# Fitting a minibinder to a DUF86 domain-containing protein

A helical protein surface that mixes hydrocarbon with charge poses two problems at once. A binder must cover the nonpolar patches closely enough to exclude water, while finding partners for the polar groups it buries along the way. Here the surface belongs to a DUF86 domain-containing protein from Micrococcales, and the binder is a 77-residue minibinder.

Target sequence: MPSNQDRTERWLFDLAVNLDHAAELVGRGHAAYDTDLALRLAFEALCNRVGDLAKRLIAADESRFAHPIWRQAARNRDFGVHYYDRVDEQALWVTVAVSFPELRLHLEE

Starting binder sequence: GYPFFFDPDDDPEEYRRHLLLALRLVLEDFPRELREIFRRFRETGDRGAFRRELAAAFRRYIRIFESYGRLFRRRAQ

Predicted complex (target, then binder):
């Protein structure tokens, strides 16, 4: 079986890929996000994938991933929840447009 | 649940900071969208499209700013 270090490095690589994809989609602009359901569904999927990877990383090495941002990312993984108004859609924008880039910086640690 | 990294009760300063950063991006986008609407009108002369696009932009941004107002007041359950 791969070591915890091997799996951790694999998951960090996957996380970086997903965060970079999110940044590309954010680059389409808030107006595109606000008017395109497919883009909003992609943001939900990215949040689930990023949250799942964060959970796996914490489980593999709690001391390395002790900064609160990791557990906070992991809490946001189950976005099967319905978004019924623009307040929820802006919350998702905040996470992907602002919080994901901040998480990205922690990959350099 | 909301898709926030930061809980407004547990992490109020980081929650507010992330909202403000996101709102700043929206505030940069709104004038840019207006400039594009005016550019298209200059190029086409289409008064109908100009009126529709402008009305839609203002309705959309009013709704967006109202959403941020509610988010700034939100508490975790």
């Amino acid at each position: 079986m791969p070591s915890n270090q091997d799996r951790t490095e694999r998951w960090l690589f996957d996380l970086a890929v997903n965060l970079d994809h999110a940044a590309e989609l954010v680059g389409r602009g808030h107006a595109a996000y606000d008017t395109d359901l497919a883009l909003r569904l992609a943001f939900e999927a990215l949040c689930n994938r990023v949250g799942d990877l964060a959970k796996r990383l914490i489980a593999a090495d709690e001391s390395r991933f002790a900064h609160p941002i990791w557990r906070q990312a992991a809490r946001n993984r189950d976005f099967g929840v319905h978004y019924y108004d623009r307040v929820d859609e802006q919350a998702l924008w905040v996470t992907v447009a602002v919080s994901f880039p901040e998480l990205r910086l922690h990959l350099e640690e | 649940g909301y898709p926030f990294f930061f809980d407004p009760d547990d992490d109020p300063e980081e929650y507010r900071r992330h909202l403000l950063l996101a709102l700043r991006l929206v505030l940069e986008d709104f004038p840019r969208e207006l400039r594009e609407i005016f550019r298209r009108f200059r190029e086409t002369g289409d008064r109908g499209a100009f009126r529709r696009e402008l009305a839609a932009a203002f309705r959309r941004y009013i709704r967006i700013f109202e959403s941020y107002g509610r988010l700034f007041r939100r508490r975790a359950q």

All structures and binding outcomes here are computational estimates, and none has been measured.

At the start, the binder's N-terminal loop sets F5 among target residues including I69, A73, F100 and L103. Binder helix 1 runs past the target's V94, V98 and H30, while helix 2 meets its D34, V87 and Q90. Each trial is compared with the working design, the best one so far.

## Trial 1: F6A and L71V

With F6A and L71V, predicted affinity falls sharply. In the starting binder, loop residue F6 rests against target Q72, and L71 in helix 2 covers target V87, Q90 and A91. Both replacements are smaller and may leave gaps, but the variant has no reliable pose in which to check this.

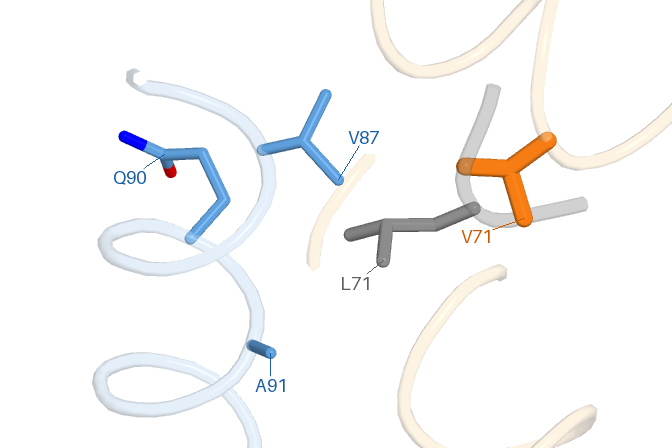
L71V overlaid on the earlier pose near target V87, Q90 and A91, with the old side chain gray, the new one orange and target residues blue. Here and below, any dashes link polar atoms that lie close in one sampled model; the text goes by what most predictions agree on, which may be fewer bonds.

## Trial 2: Y2F, P3F and H18E

Y2F, P3F and H18E are predicted to destabilize the complex. The pose shifts, and binder position 2 remains peripheral. Loop residue P3 packs against target F79, Y83, A91 and L92, whereas phenylalanine only grazes the surface. In helix 1, glutamate keeps H18's hydrogen bond to target S99 but replaces the bond to target E102 with a likely repulsion.

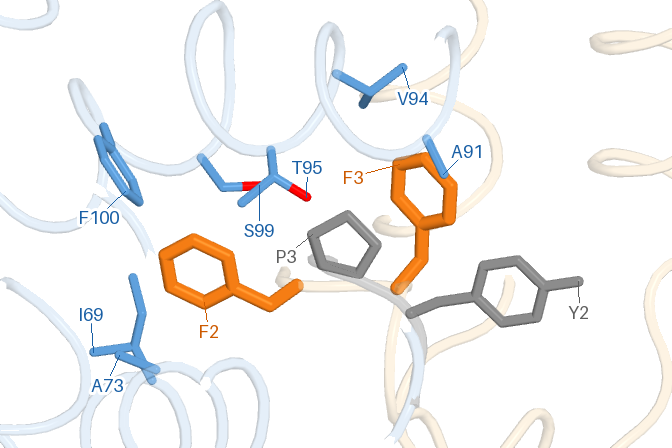
P3F and Y2F, with the old binder overlaid on the new pose, near target A91, V94, T95 and S99.

## Trial 3: G1D, Y2F and S67I

G1D, Y2F and S67I leave predicted affinity essentially unchanged, and are not kept. At the binder's loop tip, D1 finds no lasting partner, while F2 reaches target D88. In helix 2, isoleucine adds target R86 and V87 to serine's contact with Q90. The binder's neighboring I64 and L71 lose packing, however, so gains and losses may cancel.

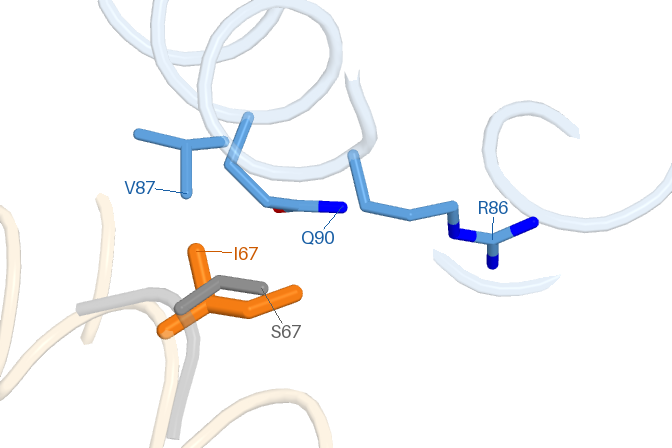
S67I beside target R86, V87 and Q90.

## Trial 4: D7E and Y68H

Predicted affinity drops steeply with D7E and Y68H, and no dependable pose emerges. Binder loop residue D7 only brushes target R75, but Y68 in helix 2 hydrogen-bonds to target Q90 and packs against Q90 and V94. The shorter, more polar histidine may be unable to do both jobs, though D7E could also contribute.

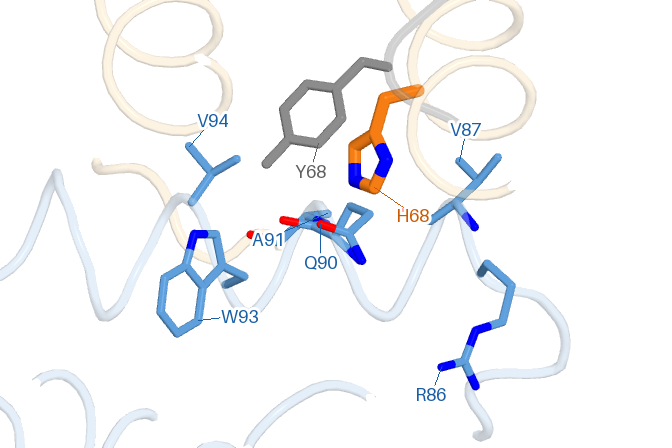
Y68H overlaid on the earlier pose near target Q90 and V94.

## Trial 5: F5M, E14R and A22G

Together, F5M, E14R and A22G are predicted to stabilize the complex. Flexible methionine in the binder's loop retains phenylalanine's contacts with target I69, A73, F100 and L103. In helix 1, E14R removes a negative charge near target E102 and adds a hydrogen bond to target Q72. A22G gives up packing on target V94 for a backbone hydrogen bond to target W93, perhaps by allowing a closer approach.

Any of these could account for the gain. All three substitutions enter the working design, where binder F6 now lies against target A91 and V94.

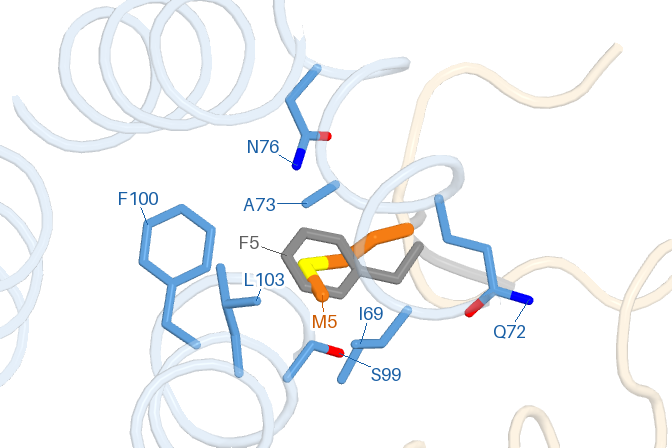
F5M among target I69, A73, F100 and L103.

## Trial 6: P3E, F4S and L25N

The combination of P3E, F4S and L25N lowers predicted affinity. In the binder's loop, E3 forms a salt bridge with target R75 and S4 hydrogen-bonds to target T95. The price is F4's broad packing on target F79, V87, A91 and L92, along with helix 1 residue L25's hold on target W93. The new polar bonds apparently cannot repay that lost nonpolar contact.

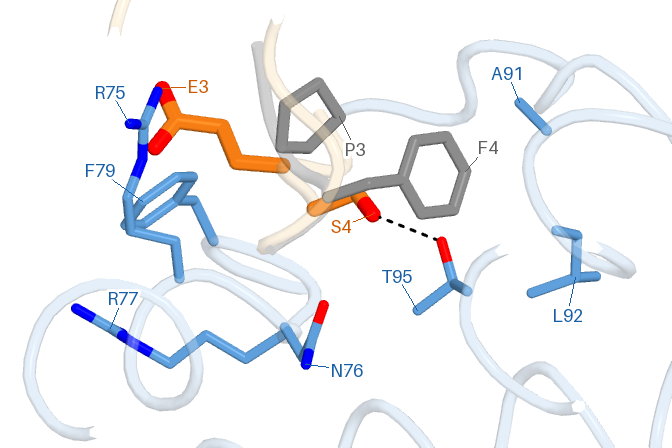
F4S and P3E near target R75, F79, A91 and T95.

## Trial 7: R63Y and L71S

R63Y and L71S, both in helix 2, are predicted to destabilize the complex. Tyrosine leans on target R86 but cannot reproduce arginine's salt bridge to target D34. Serine hardly reaches the target, where leucine covers its D88, Q90 and A91. Either loss could loosen the helix.

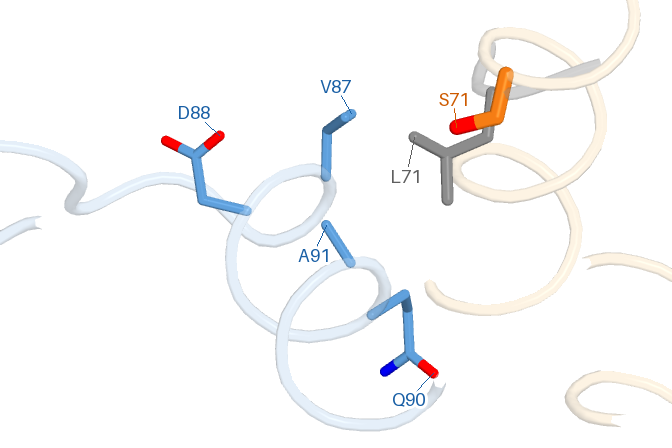
L71S near target V87, D88, Q90 and A91.

## Trial 8: G22M and L71N

G22M and L71N bring a large fall in predicted affinity, with no trustworthy pose. Binder G22 brings the helix 1 backbone within hydrogen-bonding distance of target W93, so methionine may be too bulky there. In helix 2, asparagine puts a polar amide where leucine supplies hydrocarbon packing.

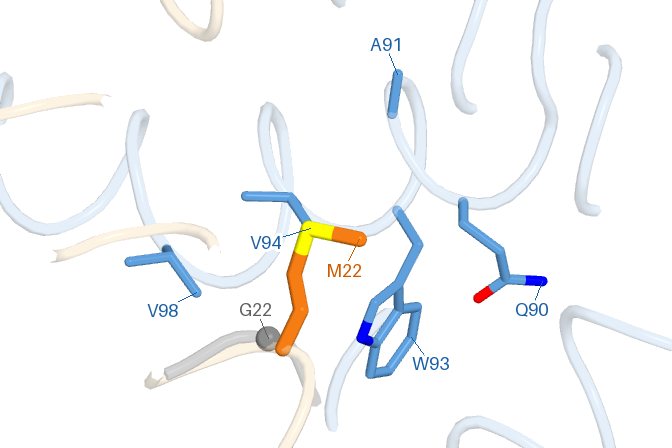
G22M overlaid on the earlier pose near target W93, V94 and V98.

## Trial 9: P3F, M5F and R14E

Predicted affinity falls with P3F, M5F and R14E, the last two of which restore starting residues. Binder F5 still fills its nonpolar site, but E14 lacks arginine's hydrogen bond to target Q72, and F3 loses proline's packing on target F79 and Y83. Because P3F comes along, this trial cannot tell us what either reversal costs.

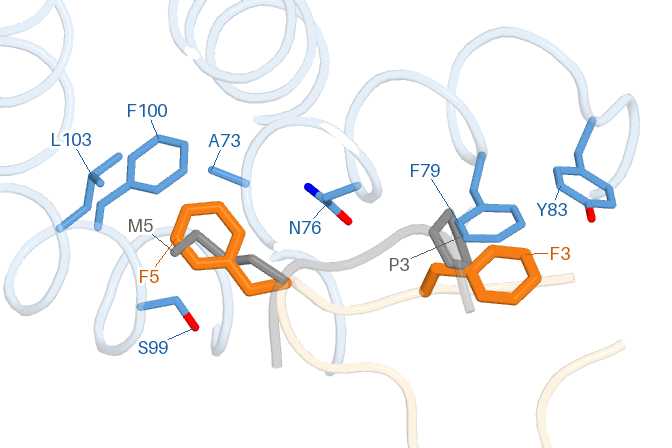
M5F and P3F near target A73, F79, Y83 and F100.

## Trial 10: H18Y and L25K

H18Y and L25K, in helix 1, are predicted to destabilize the complex severely. Tyrosine keeps a hydrogen bond to target E102 but loses histidine's bond to target S99. Lysine leaves leucine's partner, target W93, for target H30. Salt bridges from binder D10 and R60 also disappear, suggesting a disturbance well beyond the substituted positions.

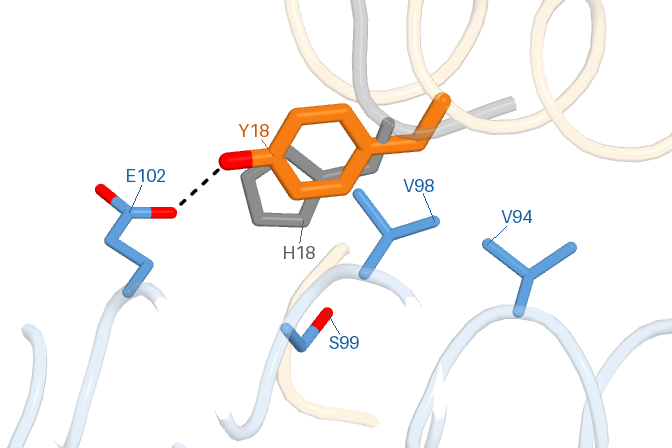
H18Y beside target V98, S99 and E102.

## Trial 11: Y2R, V26A and L71H

With Y2R, V26A and L71H, predicted affinity declines. Binder R2 gains contact with target Y83, but alanine in helix 1 no longer reaches target H30 as valine does, and nearby binder D29 loses its bonds to the target backbone. In helix 2, histidine trades leucine's packing for a hydrogen bond to target D88. Both helices seem to need their nonpolar contacts.

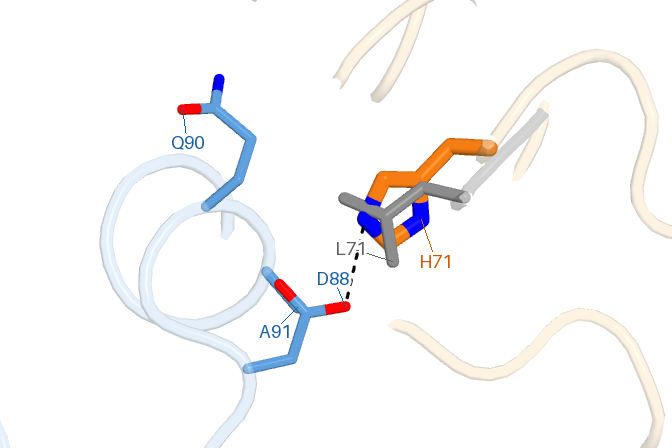
L71H beside target D88, Q90 and A91.

## Trial 12: P3H, D7W and D29M

P3H, D7W and D29M cut predicted affinity sharply. Binder H3 turns from target F79 and Y83 to R75, while tryptophan removes the salt bridge that loop residue D7 now makes with that arginine. In helix 1, methionine adds packing but cannot replace aspartate's hydrogen bonds to the backbone of target H30 and A31. Extra hydrocarbon is probably a poor exchange for well-matched polar bonds.

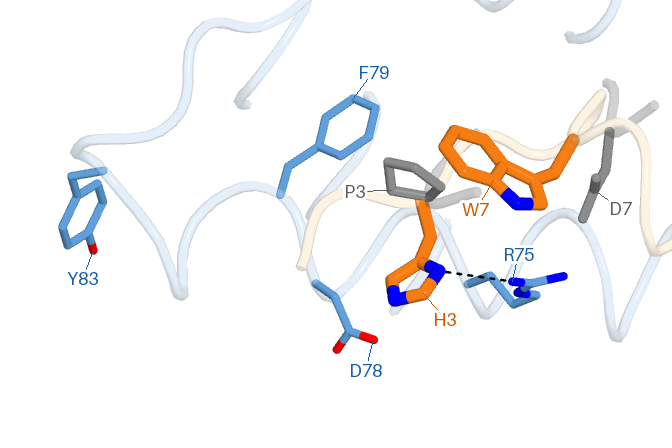
P3H and D7W near target R75, F79 and Y83.

## Trial 13: P3L, F6Y and I64F

The substitutions P3L, F6Y and I64F are predicted to destabilize the complex. In the binder's loop, leucine loses proline's aromatic partners, and tyrosine moves to target Q72 from phenylalanine's place on target A91, V94 and T95. In helix 2, F64 lacks isoleucine's contact with target D34, and binder R60 loses its salt bridge. Shape may matter here as much as hydrophobicity.

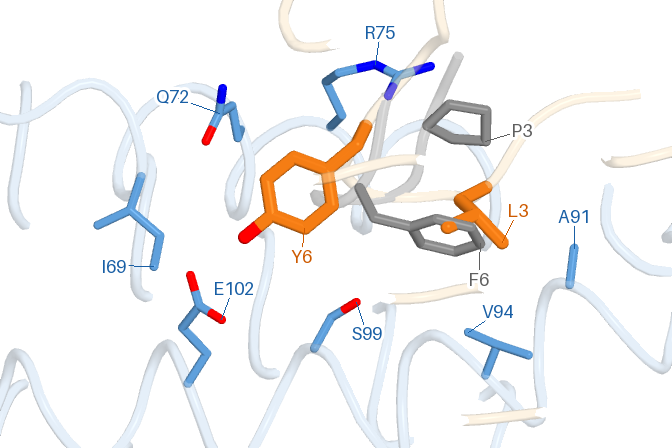
P3L and F6Y, with the old binder overlaid on the new pose, near target Q72, R75, A91 and V94.

## Trial 14: Y2L and L21F

Y2L and L21F reduce predicted affinity. Binder L2 touches target D88 where tyrosine makes only glancing contacts, and F21 in helix 1 rests on target V98 just as leucine does. These local contacts do not explain the fall, although binder F4, L25 and D29 each lose an interaction.

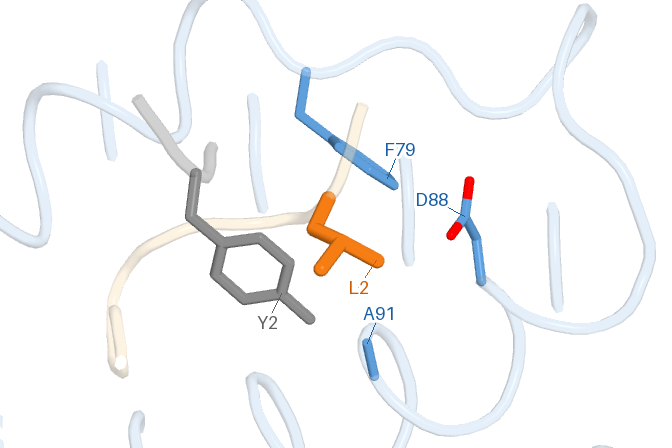
Y2L, with the old binder overlaid on the new pose, near target F79, D88 and A91.

## Trial 15: P3F, H18E and S67L

Predicted affinity falls a long way with P3F, H18E and S67L. This time binder F3 packs on target F79, D88 and A91. Leucine in helix 2 gains packing but gives up serine's hydrogen bond to target D88. Binder E18 again lacks histidine's bond to target E102, a plausible cause, though H18E is accompanied by P3F here as in trial 2.

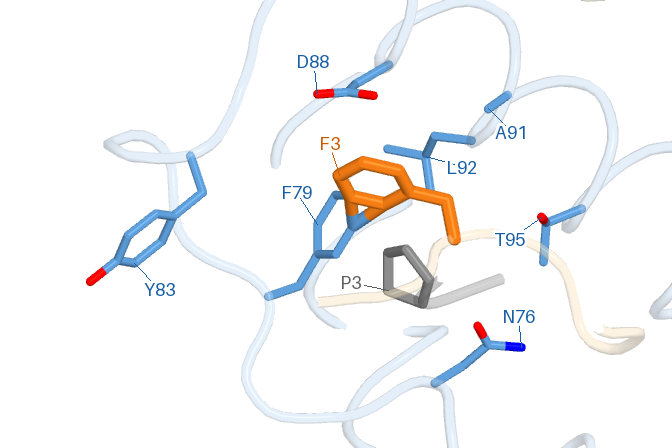
P3F, with the old binder overlaid on the new pose, near target F79, D88, A91 and T95.

## Trial 16: F6P and R70E

F6P and R70E raise predicted affinity, and both join the working design. Proline abandons phenylalanine's packing on target A91, V94 and T95 and only skims target S99. In helix 2, glutamate rests on target V87, where arginine has no steady partner.

The contacts alone do not explain the gain. Proline may stiffen the binder's loop in a useful shape, and glutamate may ease the positive charge around target R86.

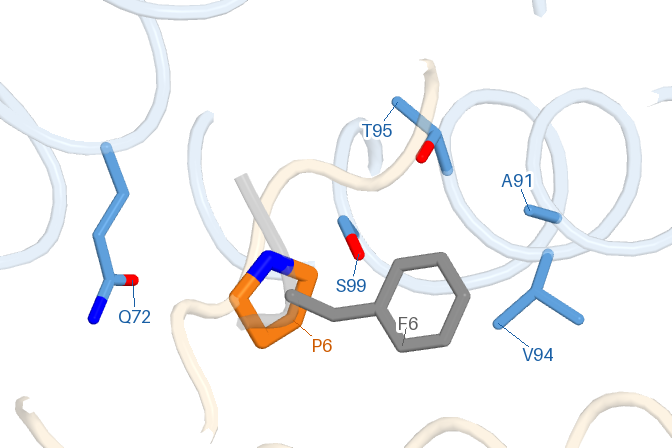
F6P near target A91, V94, T95 and S99.

## Trial 17: F4L, H18M and L19Q

F4L, H18M and L19Q are predicted to destabilize the complex greatly, leaving no credible pose. Binder F4 packs on target A91 and V94, which the smaller leucine may cover less well. In helix 1, methionine cannot reproduce H18's hydrogen bonds to target S99 and E102. Binder L19 scarcely meets the target, so glutamine might act through the binder's own fold.

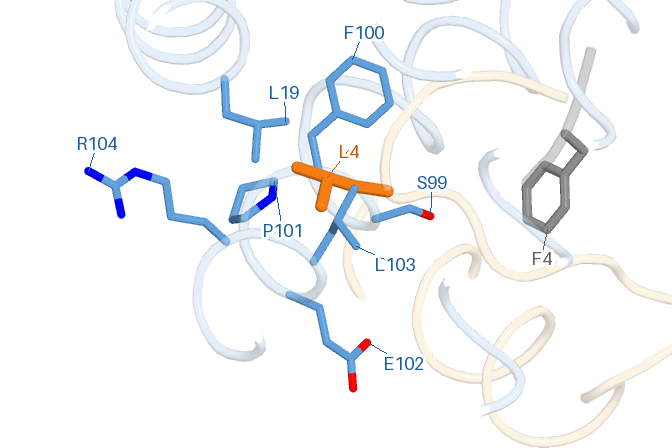
F4L overlaid on the earlier pose, with target S99, F100, E102 and L103 drawn.

## Trial 18: R14F and R63Q

With R14F and R63Q, predicted affinity drops markedly. Binder R14 in helix 1 now forms a salt bridge with target E102, which phenylalanine replaces with packing on target I69, Q72 and E102. In helix 2, glutamine removes a like-charge pairing with target R86 but also most of that contact. The lost salt bridge and rearranged packing at binder F4 and M5 may outweigh any relief.

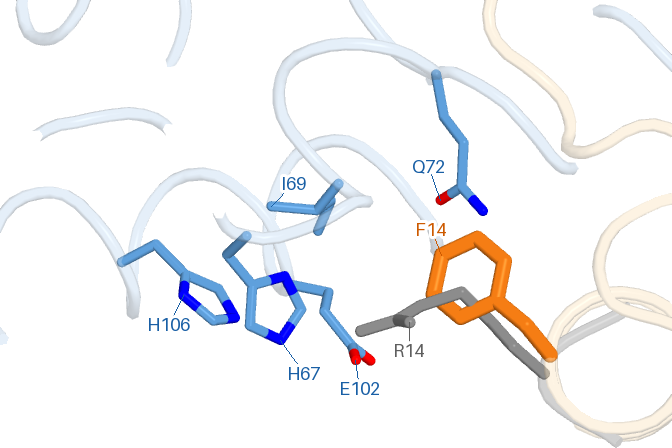
R14F beside target I69, Q72 and E102.

## Trial 19: F4G and P6D

F4G and P6D produce a steep fall in predicted affinity, and the pose becomes uncertain. Glycine removes the binder's ring from target A91 and V94, while aspartate replaces a proline that makes little contact. Both free the backbone, so the loop may lose its shape as well as its packing.

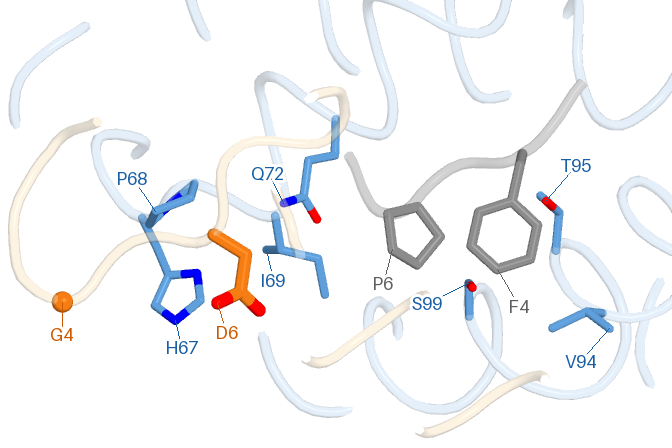
F4G and P6D overlaid on the earlier pose near target V94, T95 and S99.

## The overall best design

The best design comes from trial 16 and carries F5M, F6P, E14R, A22G and R70E. Its predicted affinity is far above that of the start, and its modelled interface is confident.

Final binder sequence: GYPFMPDPDDDPERYRRHLLLGLRLVLEDFPRELREIFRRFRETGDRGAFRRELAAAFRRYIRIFESYGELFRRRAQ

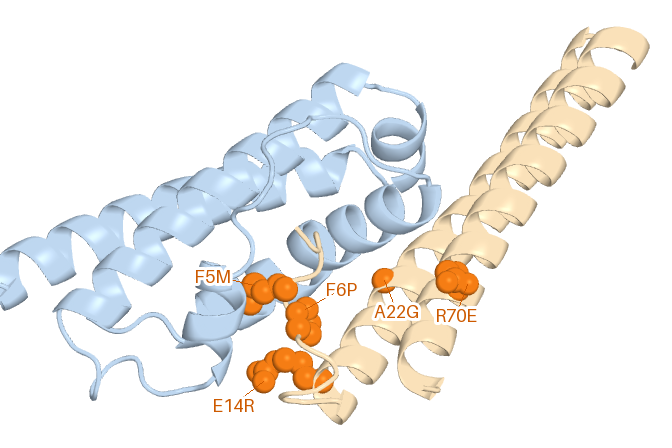
The final complex, with the target pale blue, the binder pale orange and side chains that differ from the start as orange spheres.

## What this target wants from a binder

The predictions favor nonpolar anchors bordered by matched polar groups, although grouped substitutions leave each position's share uncertain. In the binder's loop, they favor P3 against target F79, an aromatic F4 over target A91 and V94, and a sizable nonpolar residue such as M5 among target I69, A73 and F100. Proline suits binder position 6, and acidic D7 and D10 complement target R75 and R71.

In helix 1, the favored arrangement has binder R14 and R17 pairing with target E102, and H18 bonding to both target S99 and E102. Binder position 22 stays small, L25 and V26 cover target W93 and H30, and D29 bonds to the target backbone. In helix 2, binder R60 pairs with target D34, I64 packs on target H30, and Y68 and L71 cover the patch around target Q90, with E70 alongside.

The predictions argue against acidic binder residues facing target E102, bulk at binder position 22, and smaller or polar replacements at binder positions 4 and 71. They also discourage trading an established salt bridge or hydrogen-bond network for more packing.